# Side-chain swaps in a minibinder for nuclear transport factor 2

The target is nuclear transport factor 2 from Candida/Metschnikowiaceae.

Target sequence: MSVDFNTVATEFCNFYYQQFDNDRSQLGNLYREQSMLTFETSQLQGSKDIVEKLAGLPFAKVAHRISTLDAQPASPQGDILVMVTGELLIDEEQNAQRYSQVFHLIPDGSSYYVFNDIFRLNYS

Starting binder sequence: SPEQDEADYRLYLRFMRRRIRDYERNGNRELVELARRFLRRLEAERDPKERKRIAKEFLRALREERAAQ

Predicted starting complex, target first:
Amino acid sequence: MSVDFNTVATEFCNFYYQQFDNDRSQLGNLYREQSMLTFETSQLQGSKDIVEKLAGLPFAKVAHRISTLDAQPASPQGDILVMVTGELLIDEEQNAQRYSQVFHLIPDGSSYYVFNDIFRLNYS
Amino acid sequence: SPEQDEADYRLYLRFMRRRIRDYERNGNRELVELARRFLRRLEAERDPKERKRIAKEFLRALREERAAQ
Repeated sequence: MSVDFNTVATEFCNFYYQQFDNDRSQLGNLYREQSMLTFETSQLQGSKDIVEKLAGLPFAKVAHRISTLDAQPASPQGDILVMVTGELLIDEEQNAQRYSQVFHLIPDGSSYYVFNDIFRLNYS
Repeated sequence: SPEQDEADYRLYLRFMRRRIRDYERNGNRELVELARRFLRRLEAERDPKERKRIAKEFLRALREERAAQ
């Protein structure tokens, strides 16, 4: 069966951001020991350290809104590269902060996990 | 870790400065004054736990000020 990487990426990102915005301390199942997160200038490896970073971010409330989503095969092995641009509403603020994020998804049974995650706030 | 605490602090300061600019554009002098007071407190504080406490205090104060407007 061929994999529709656009559908996978769209469903993954919708699930990821819903989980992130609801309770990002519960994202650990999406990462592995070998996973890496770059969040702005911070680089972390491993599910535990990644989730601790995300849970510790100085946001009481957050909402992601996807503006664009692009996906393509990252390699012949069935992994997927996803690029997201969007808006992040933080706490009680009315003005969104723009962001870019890249996910590298690796097949794991009937699901996917995040091997690489690069997040950048866009300032101008 | 101390490095992650410092990175989170610098990120929060960036958000605070953006908030102040937005309040200035909107002419909301009460929110500008409130946010500047807390920014000064955050800039003067070196203890990561105290920085987080100040940030939580700011959010409560912000909600109260908006409710009063």

Nothing here has been measured: the structures and all effects on binding are a model's predictions.

## D8H and R14M

Predicted affinity falls sharply when the binder's first helix takes D8H and R14M. In the parent, the best design so far, D8 forms a salt bridge with target K53, while R14 pairs with target E40 and hydrogen-bonds to target Y123. The candidate cannot be placed reliably on the target, plausibly because neither replacement sustains its charge pair.

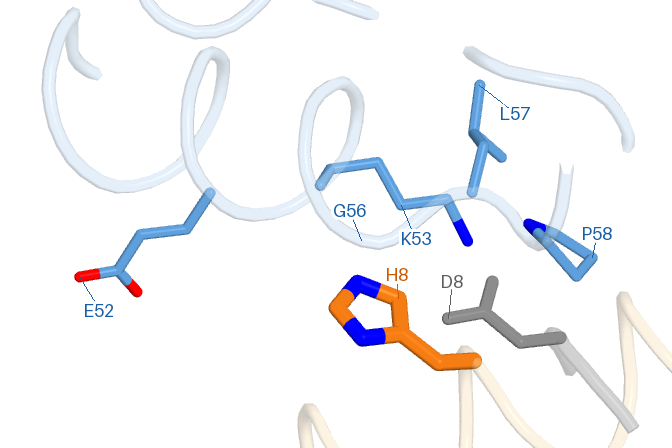
D8H near target K53 and P58, with the old side chain in gray, the new one in orange and target residues in blue. Dashes in these pictures mark polar contacts in a single prediction; only those that persist from model to model count as bonds in the text.

## Y12Q and F15I

With Y12Q and F15I, predicted binding is essentially unchanged, and the parent stays. Glutamine rests against target P58 as tyrosine did. Isoleucine keeps the hydrophobic contacts with target F59 and I90 but no longer reaches L121, and the binder's hydrogen bonds to target N95 and A96 disappear. The retained packing may be why smaller side chains are tolerated.

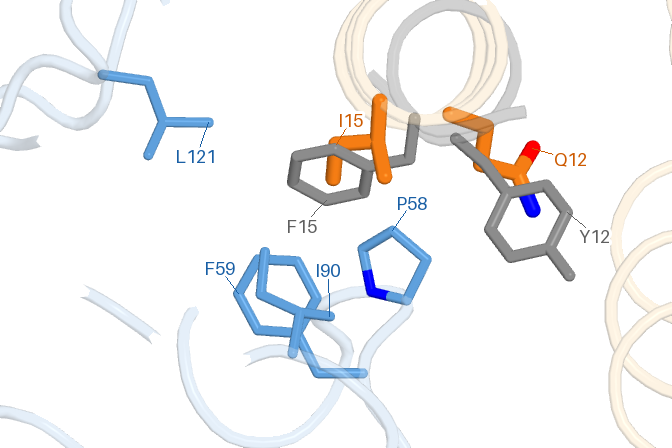
F15I and Y12Q beside target P58, F59, I90 and L121.

## A7L, Y12H and R18L

The candidate carrying A7L, Y12H and R18L underperforms in silico. Binder L7 fills out a marginal contact with target S42, and H12 remains against target P58. Leucine at 18 meets target Y123 but cannot make arginine's hydrogen bonds to Q97 and the A96 backbone. The binder also repositions, breaking the hydrogen bonds from its Q4 to target S42 and K53, so the added packing may not repay the lost polar contacts.

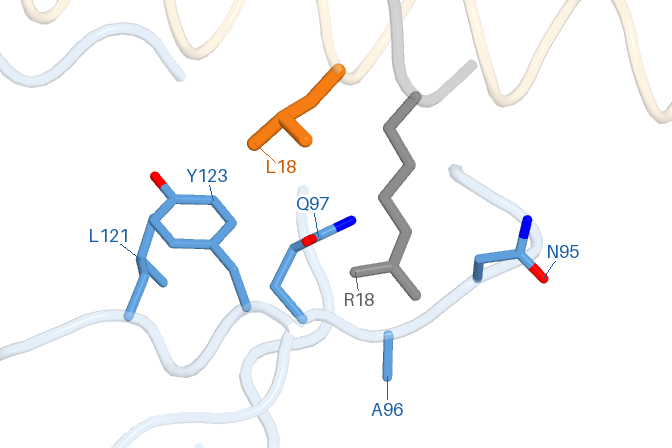
R18L among target A96, Q97 and Y123.

## R18H, D22Q and Y23D

Predicted binding is weaker with R18H, D22Q and Y23D. In the parent, these neighbors on the first helix hydrogen-bond to one stretch of the target: R18 to A96 and Q97, D22 to N95, and Y23 to E93. An aspartate at 23 might be repelled by that glutamate, but the candidate's placement is too uncertain to tell.

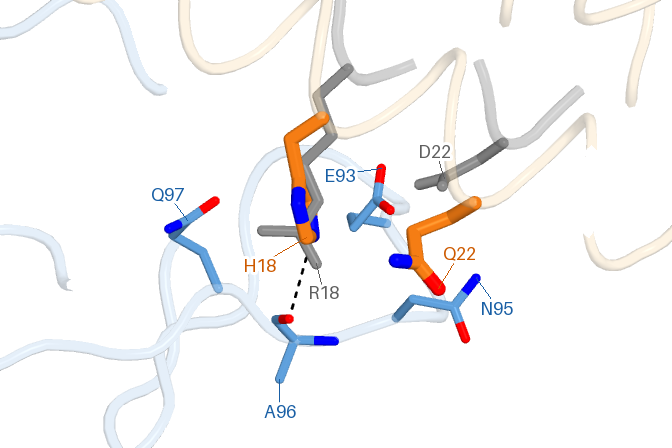
R18H and D22Q near target E93, N95, A96 and Q97.

## A7I and Y12E

Swapping in A7I and Y12E makes predicted affinity fall steeply. The binder's A7 only grazes target S42 and K53, and its Y12 lies against target P58. Branched isoleucine could crowd the first site, and charged glutamate may suit the proline ring poorly. With no trustworthy model of the complex, both explanations remain conjecture.

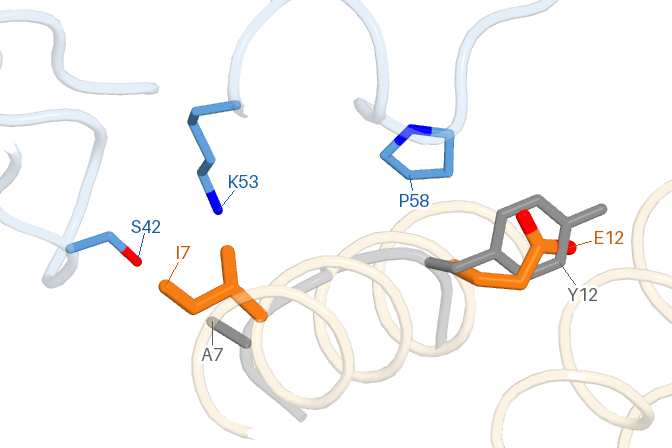
A7I and Y12E near target S42, K53 and P58, with the candidate laid onto the parent's pose.

## Q4K, R19M and L59A

Q4K, R19M and L59A together give much weaker predicted binding and no dependable bound arrangement. Lysine brings a positive charge to where binder Q4 hydrogen-bonds with target S42 and K53. Methionine cannot maintain R19's salt bridges to target D91 and E93, and alanine shortens the third-helix side chain that touches D91. Any of these could contribute.

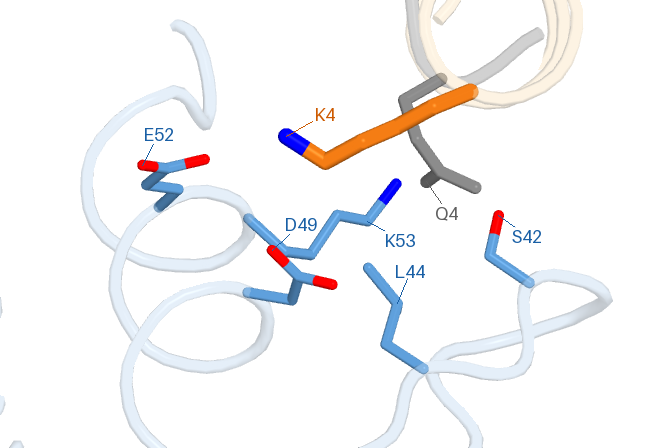
Q4K near target S42, L44 and K53.

## L11H and R19Q

With L11H and R19Q, the candidate underperforms badly in silico. Polar histidine replaces a binder leucine that sits against target P58, while neutral glutamine gives up the charge pairing with target D91 and E93. The model finds no convincing placement, which would fit a need for hydrophobicity at 11, positive charge at 19, or both.

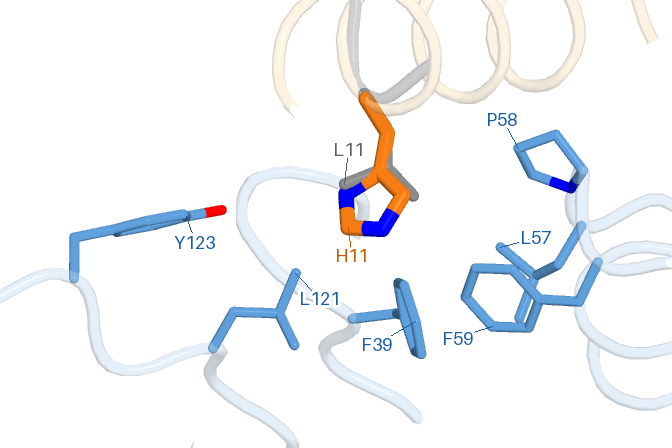
L11H near target F39, P58, F59 and L121, with the candidate laid onto the parent's pose.

## Q4R and Y12M

Predicted affinity falls with Q4R and Y12M. Arginine stays against target L44 and gains a salt bridge to D49, but gives up glutamine's hydrogen bonds to S42 and K53. Methionine preserves the contact with target P58, although binder D8 loses its own. The new salt bridge, probably exposed to water, does not appear to offset these losses.

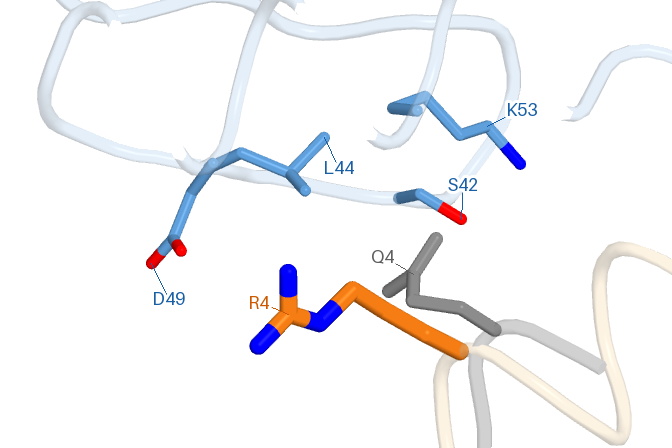
Q4R among target S42, L44, D49 and K53.

## R19E and L62D

Predicted binding is far weaker after R19E and L62D. The first swap reverses the charge that pairs with target D91 and E93, and the second puts another acid at a third-helix position that skims E93. Repulsion from this acidic loop is a likely cause, though the candidate yields no reliable complex to inspect.

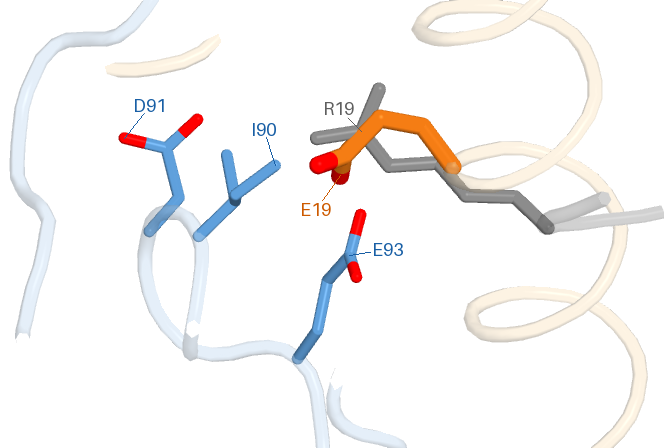
R19E facing target I90, D91 and E93.

## D8M and R18Q

D8M with R18Q produces a large fall in predicted affinity and leaves the binding geometry unresolved. Methionine removes the binder's salt bridge to target K53, and glutamine shortens the side chain that reaches target A96 and Q97. Since the D8H candidate also fared very poorly, suspicion falls on the lost acid, although neither candidate isolates it.

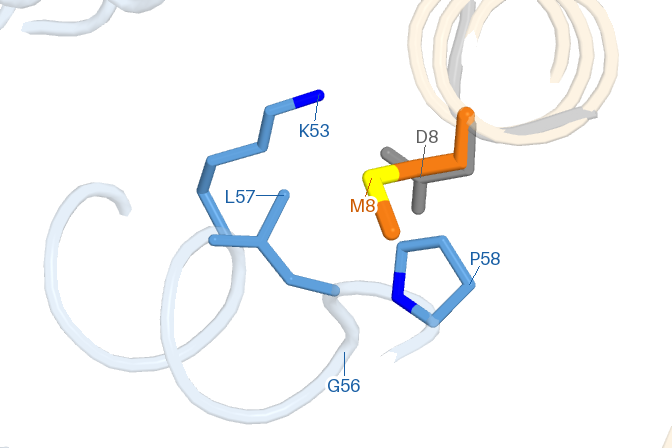
D8M near target K53 and P58, with the candidate laid onto the parent's pose.

## L11F, F15Y and N26E

The candidate with L11F, F15Y and N26E outperforms in silico and becomes the parent. Where binder L11 met target P58, phenylalanine nestles against F39, E40, F59 and L121. Tyrosine at 15 keeps target F59 and I90 and trades L121 for Q97, while E26 just brushes target N95.

The binder settles differently, with its A7 against target S42 and its R19 hydrogen-bonded to the target's N95 backbone, while its Q4 lets go of S42 and K53. Fuller burial of the target's hydrophobic patch is a plausible source of the gain, but the swaps share the credit.

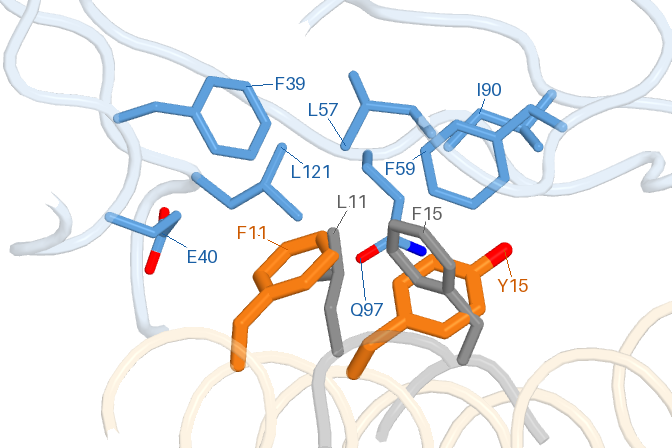
L11F and F15Y against target F39, E40, F59, I90, Q97 and L121.

## R10N and D22T

Against this new parent, R10N and D22T weaken predicted binding. Binder position 10 has no lasting contact with the target in either form. Threonine at 22 still touches target N95 but loses aspartate's hydrogen bond to Q97, and the third helix gains contact with target P58 while leaving A60 and E92. The missing hydrogen bond may matter, as may the lower helix propensity of asparagine relative to arginine.

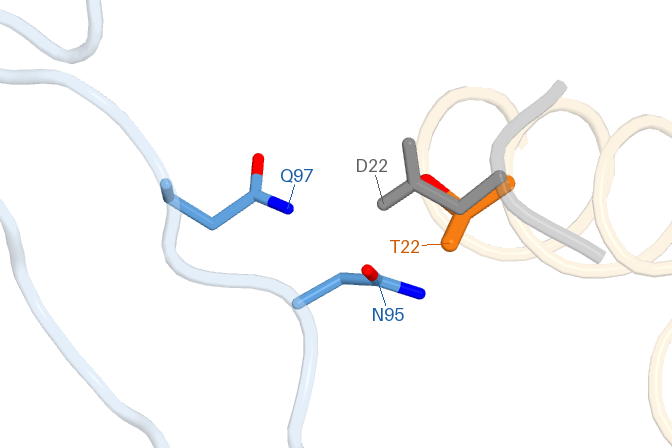
D22T beside target N95 and Q97.

## R18Q and L59V

Predicted affinity rises with R18Q and L59V, and both are carried forward. Binder R18 hydrogen-bonded to target Q97 and the N122 backbone; glutamine instead lies along Y123 and S124, hydrogen-bonding to the serine's side chain and backbone. Binder R21 and R25 also engage this terminal residue. On the third helix, valine keeps target F59 and exchanges P58 for D91.

A better hold on the target's C-terminus may explain the gain. R18Q also appeared in a very poor candidate, with D8M and a different parent, so its value has to be read in context.

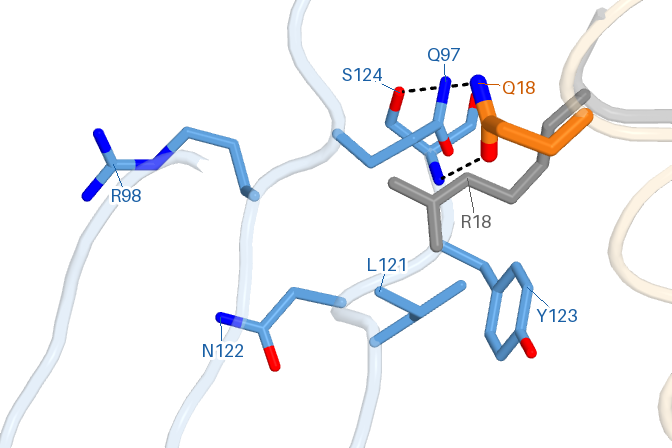
R18Q near target Q97, N122, Y123 and S124.

## R51H and L62V

With R51H and L62V, predicted binding is stronger, and this candidate takes over as the parent. Both swaps lie on the binder's third helix. Position 51 stays clear of the target, and valine at 62 only skims target E93, as leucine did. The contacts offer no explanation for the improvement.

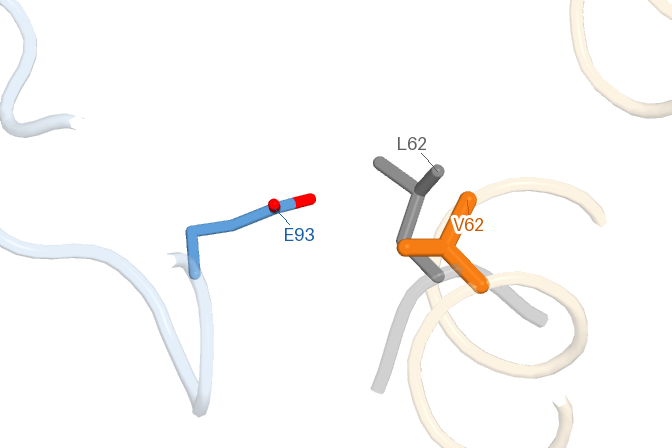
L62V near target E93.

## V59W and R63M

The V59W and R63M candidate underperforms in silico. Tryptophan extends valine's contact with target F59 to P58 and I90, and methionine touches target D91 where arginine touched E92. However, binder F11 and Y15 both lose target F59, and binder R19 loses its salt bridge to E93. The bulky indole may take up space that the first helix uses better.

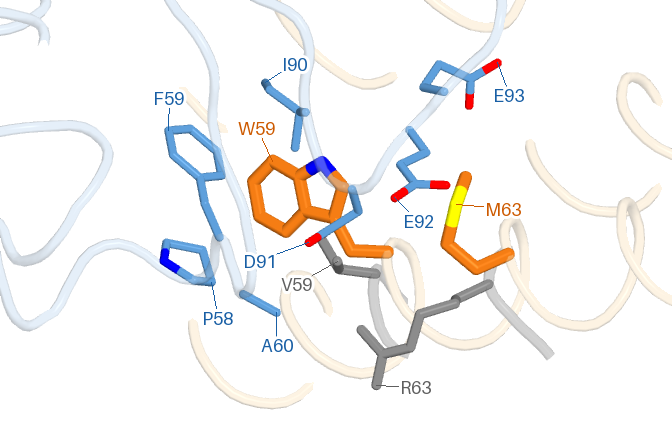
V59W and R63M near target P58, F59, I90, D91 and E92.

## R14L and Q18R

Predicted affinity drops a long way with R14L and Q18R. Leucine still touches target Y123 but forfeits the salt bridge to E40, and relief from the nearby positive charge of target R120 seems not to compensate. The restored arginine at 18 returns to target Q97 and the N122 backbone, and both it and binder R21 let go of target S124.

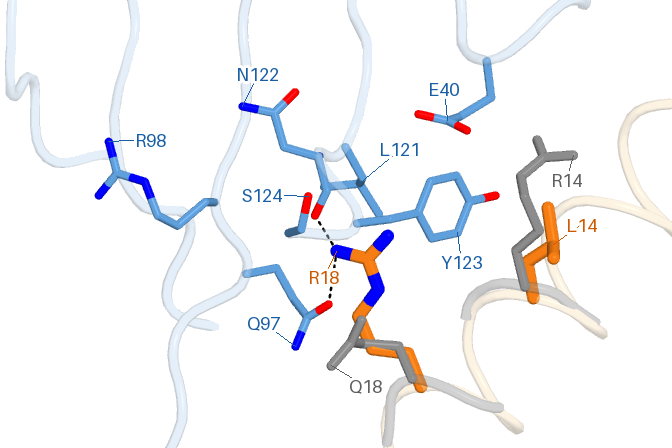
Q18R and R14L among target E40, Q97, N122, Y123 and S124.

## A7Y, Y12W and R14T

A7Y, Y12W and R14T leave predicted binding much weaker. Tyrosine at 7 meets target T41 instead of S42, and tryptophan at 12 spreads from target P58 onto F59. Threonine keeps target Y123 but, like leucine, cannot pair with E40. Binder F11 also loses target F39 and F59, suggesting that the larger rings unseat it while the lost salt bridge adds to the cost.

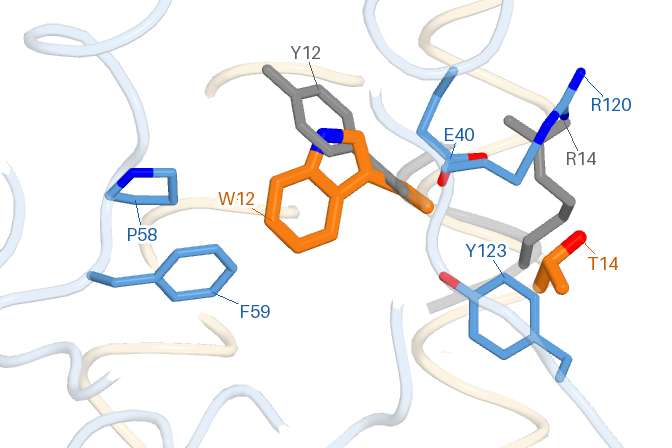
R14T and Y12W near target E40, P58, F59, R120 and Y123.

## Q18R and R21M

Q18R combined with R21M underperforms the parent in silico. Arginine at 18 again favors target Q97 and N122 over S124, and methionine at 21 drops arginine's hydrogen bond and packing with that same serine. The decline is milder than when Q18R accompanied R14L, which suggests that binder R14 matters more than R21.

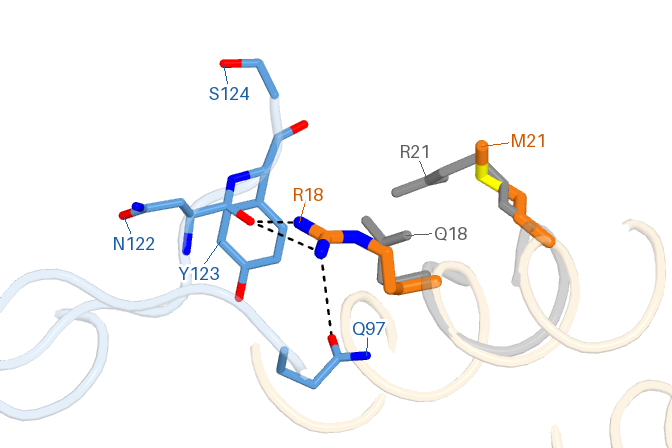
Q18R and R21M near target Q97, N122, Y123 and S124.

## Q4E and D22L

With Q4E and D22L, predicted affinity falls heavily. Binder Q4 hydrogen-bonds to the backbone of target Q43 and leans on L44, whereas glutamate, lacking the amide donor, hardly touches L44. Leucine at 22 loses the hydrogen bond to target Q97 and most of the contact with N95, and binder Y15 and R19 also leave Q97. Polar attachments at both ends of the first helix appear to loosen together.

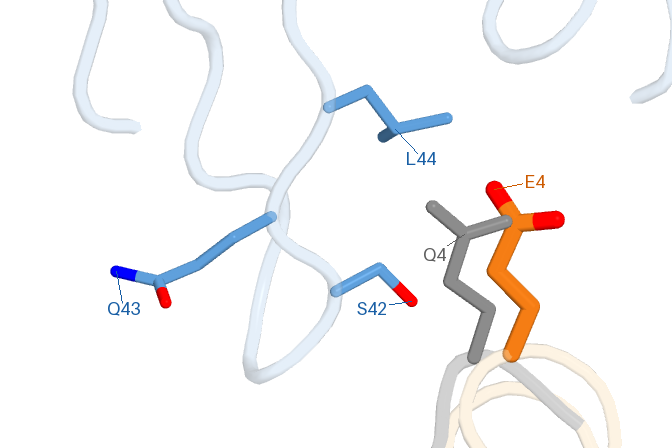
Q4E beside target S42, Q43 and L44.

## The resulting design

The best design overall is the candidate that introduced R51H and L62V, which also carries L11F, F15Y, R18Q, N26E and L59V. Its predicted binding is far stronger than that of the starting binder, and its interface is modelled with confidence.

Final binder sequence: SPEQDEADYRFYLRYMRQRIRDYEREGNRELVELARRFLRRLEAERDPKEHKRIAKEFVRAVREERAAQ

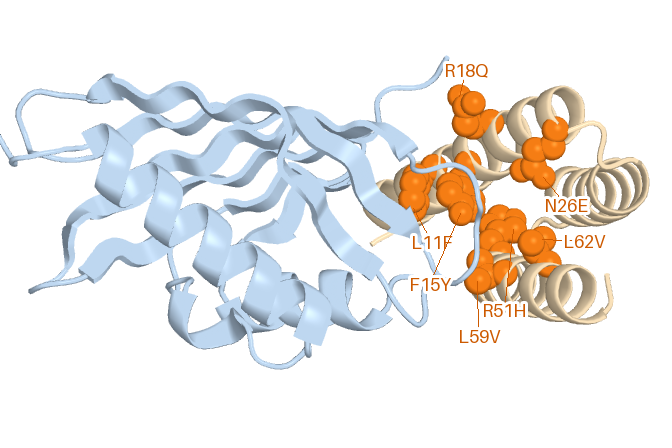
The whole final complex, with the target in pale blue, the binder in pale orange and side chains that differ from the start as orange spheres.

## What the predictions favor against this target

Because every candidate combines swaps, these preferences are inferred from patterns. The predictions favor a helix that covers the target's hydrophobic F39, F59, I90 and L121, chiefly with phenylalanine at binder position 11 and tyrosine at 15, though isoleucine at 15 was tolerated on the starting design. The surrounding positions do well with alanine at 7, tyrosine at 12 against target P58, and valine at 59.

Around that core, the predictions favor complementary charges: binder D8 for target K53, R14 for target E40, and R19 for the acidic loop around target E93. Every candidate that replaces one of these has much weaker predicted binding. Hydrogen-bonding side chains complete the interface, with binder Q4 at the backbone of target Q43, D22 at target Q97, and Q18 and R21 at target S124.

The predictions argue against removing those charge pairs, placing acids opposite target D91 and E93, charging binder position 4, or making 18, 21 or 22 hydrophobic. They also disfavor larger side chains at binder position 7 and tryptophan at 12 or 59, where added contacts can come at the expense of the aromatic core.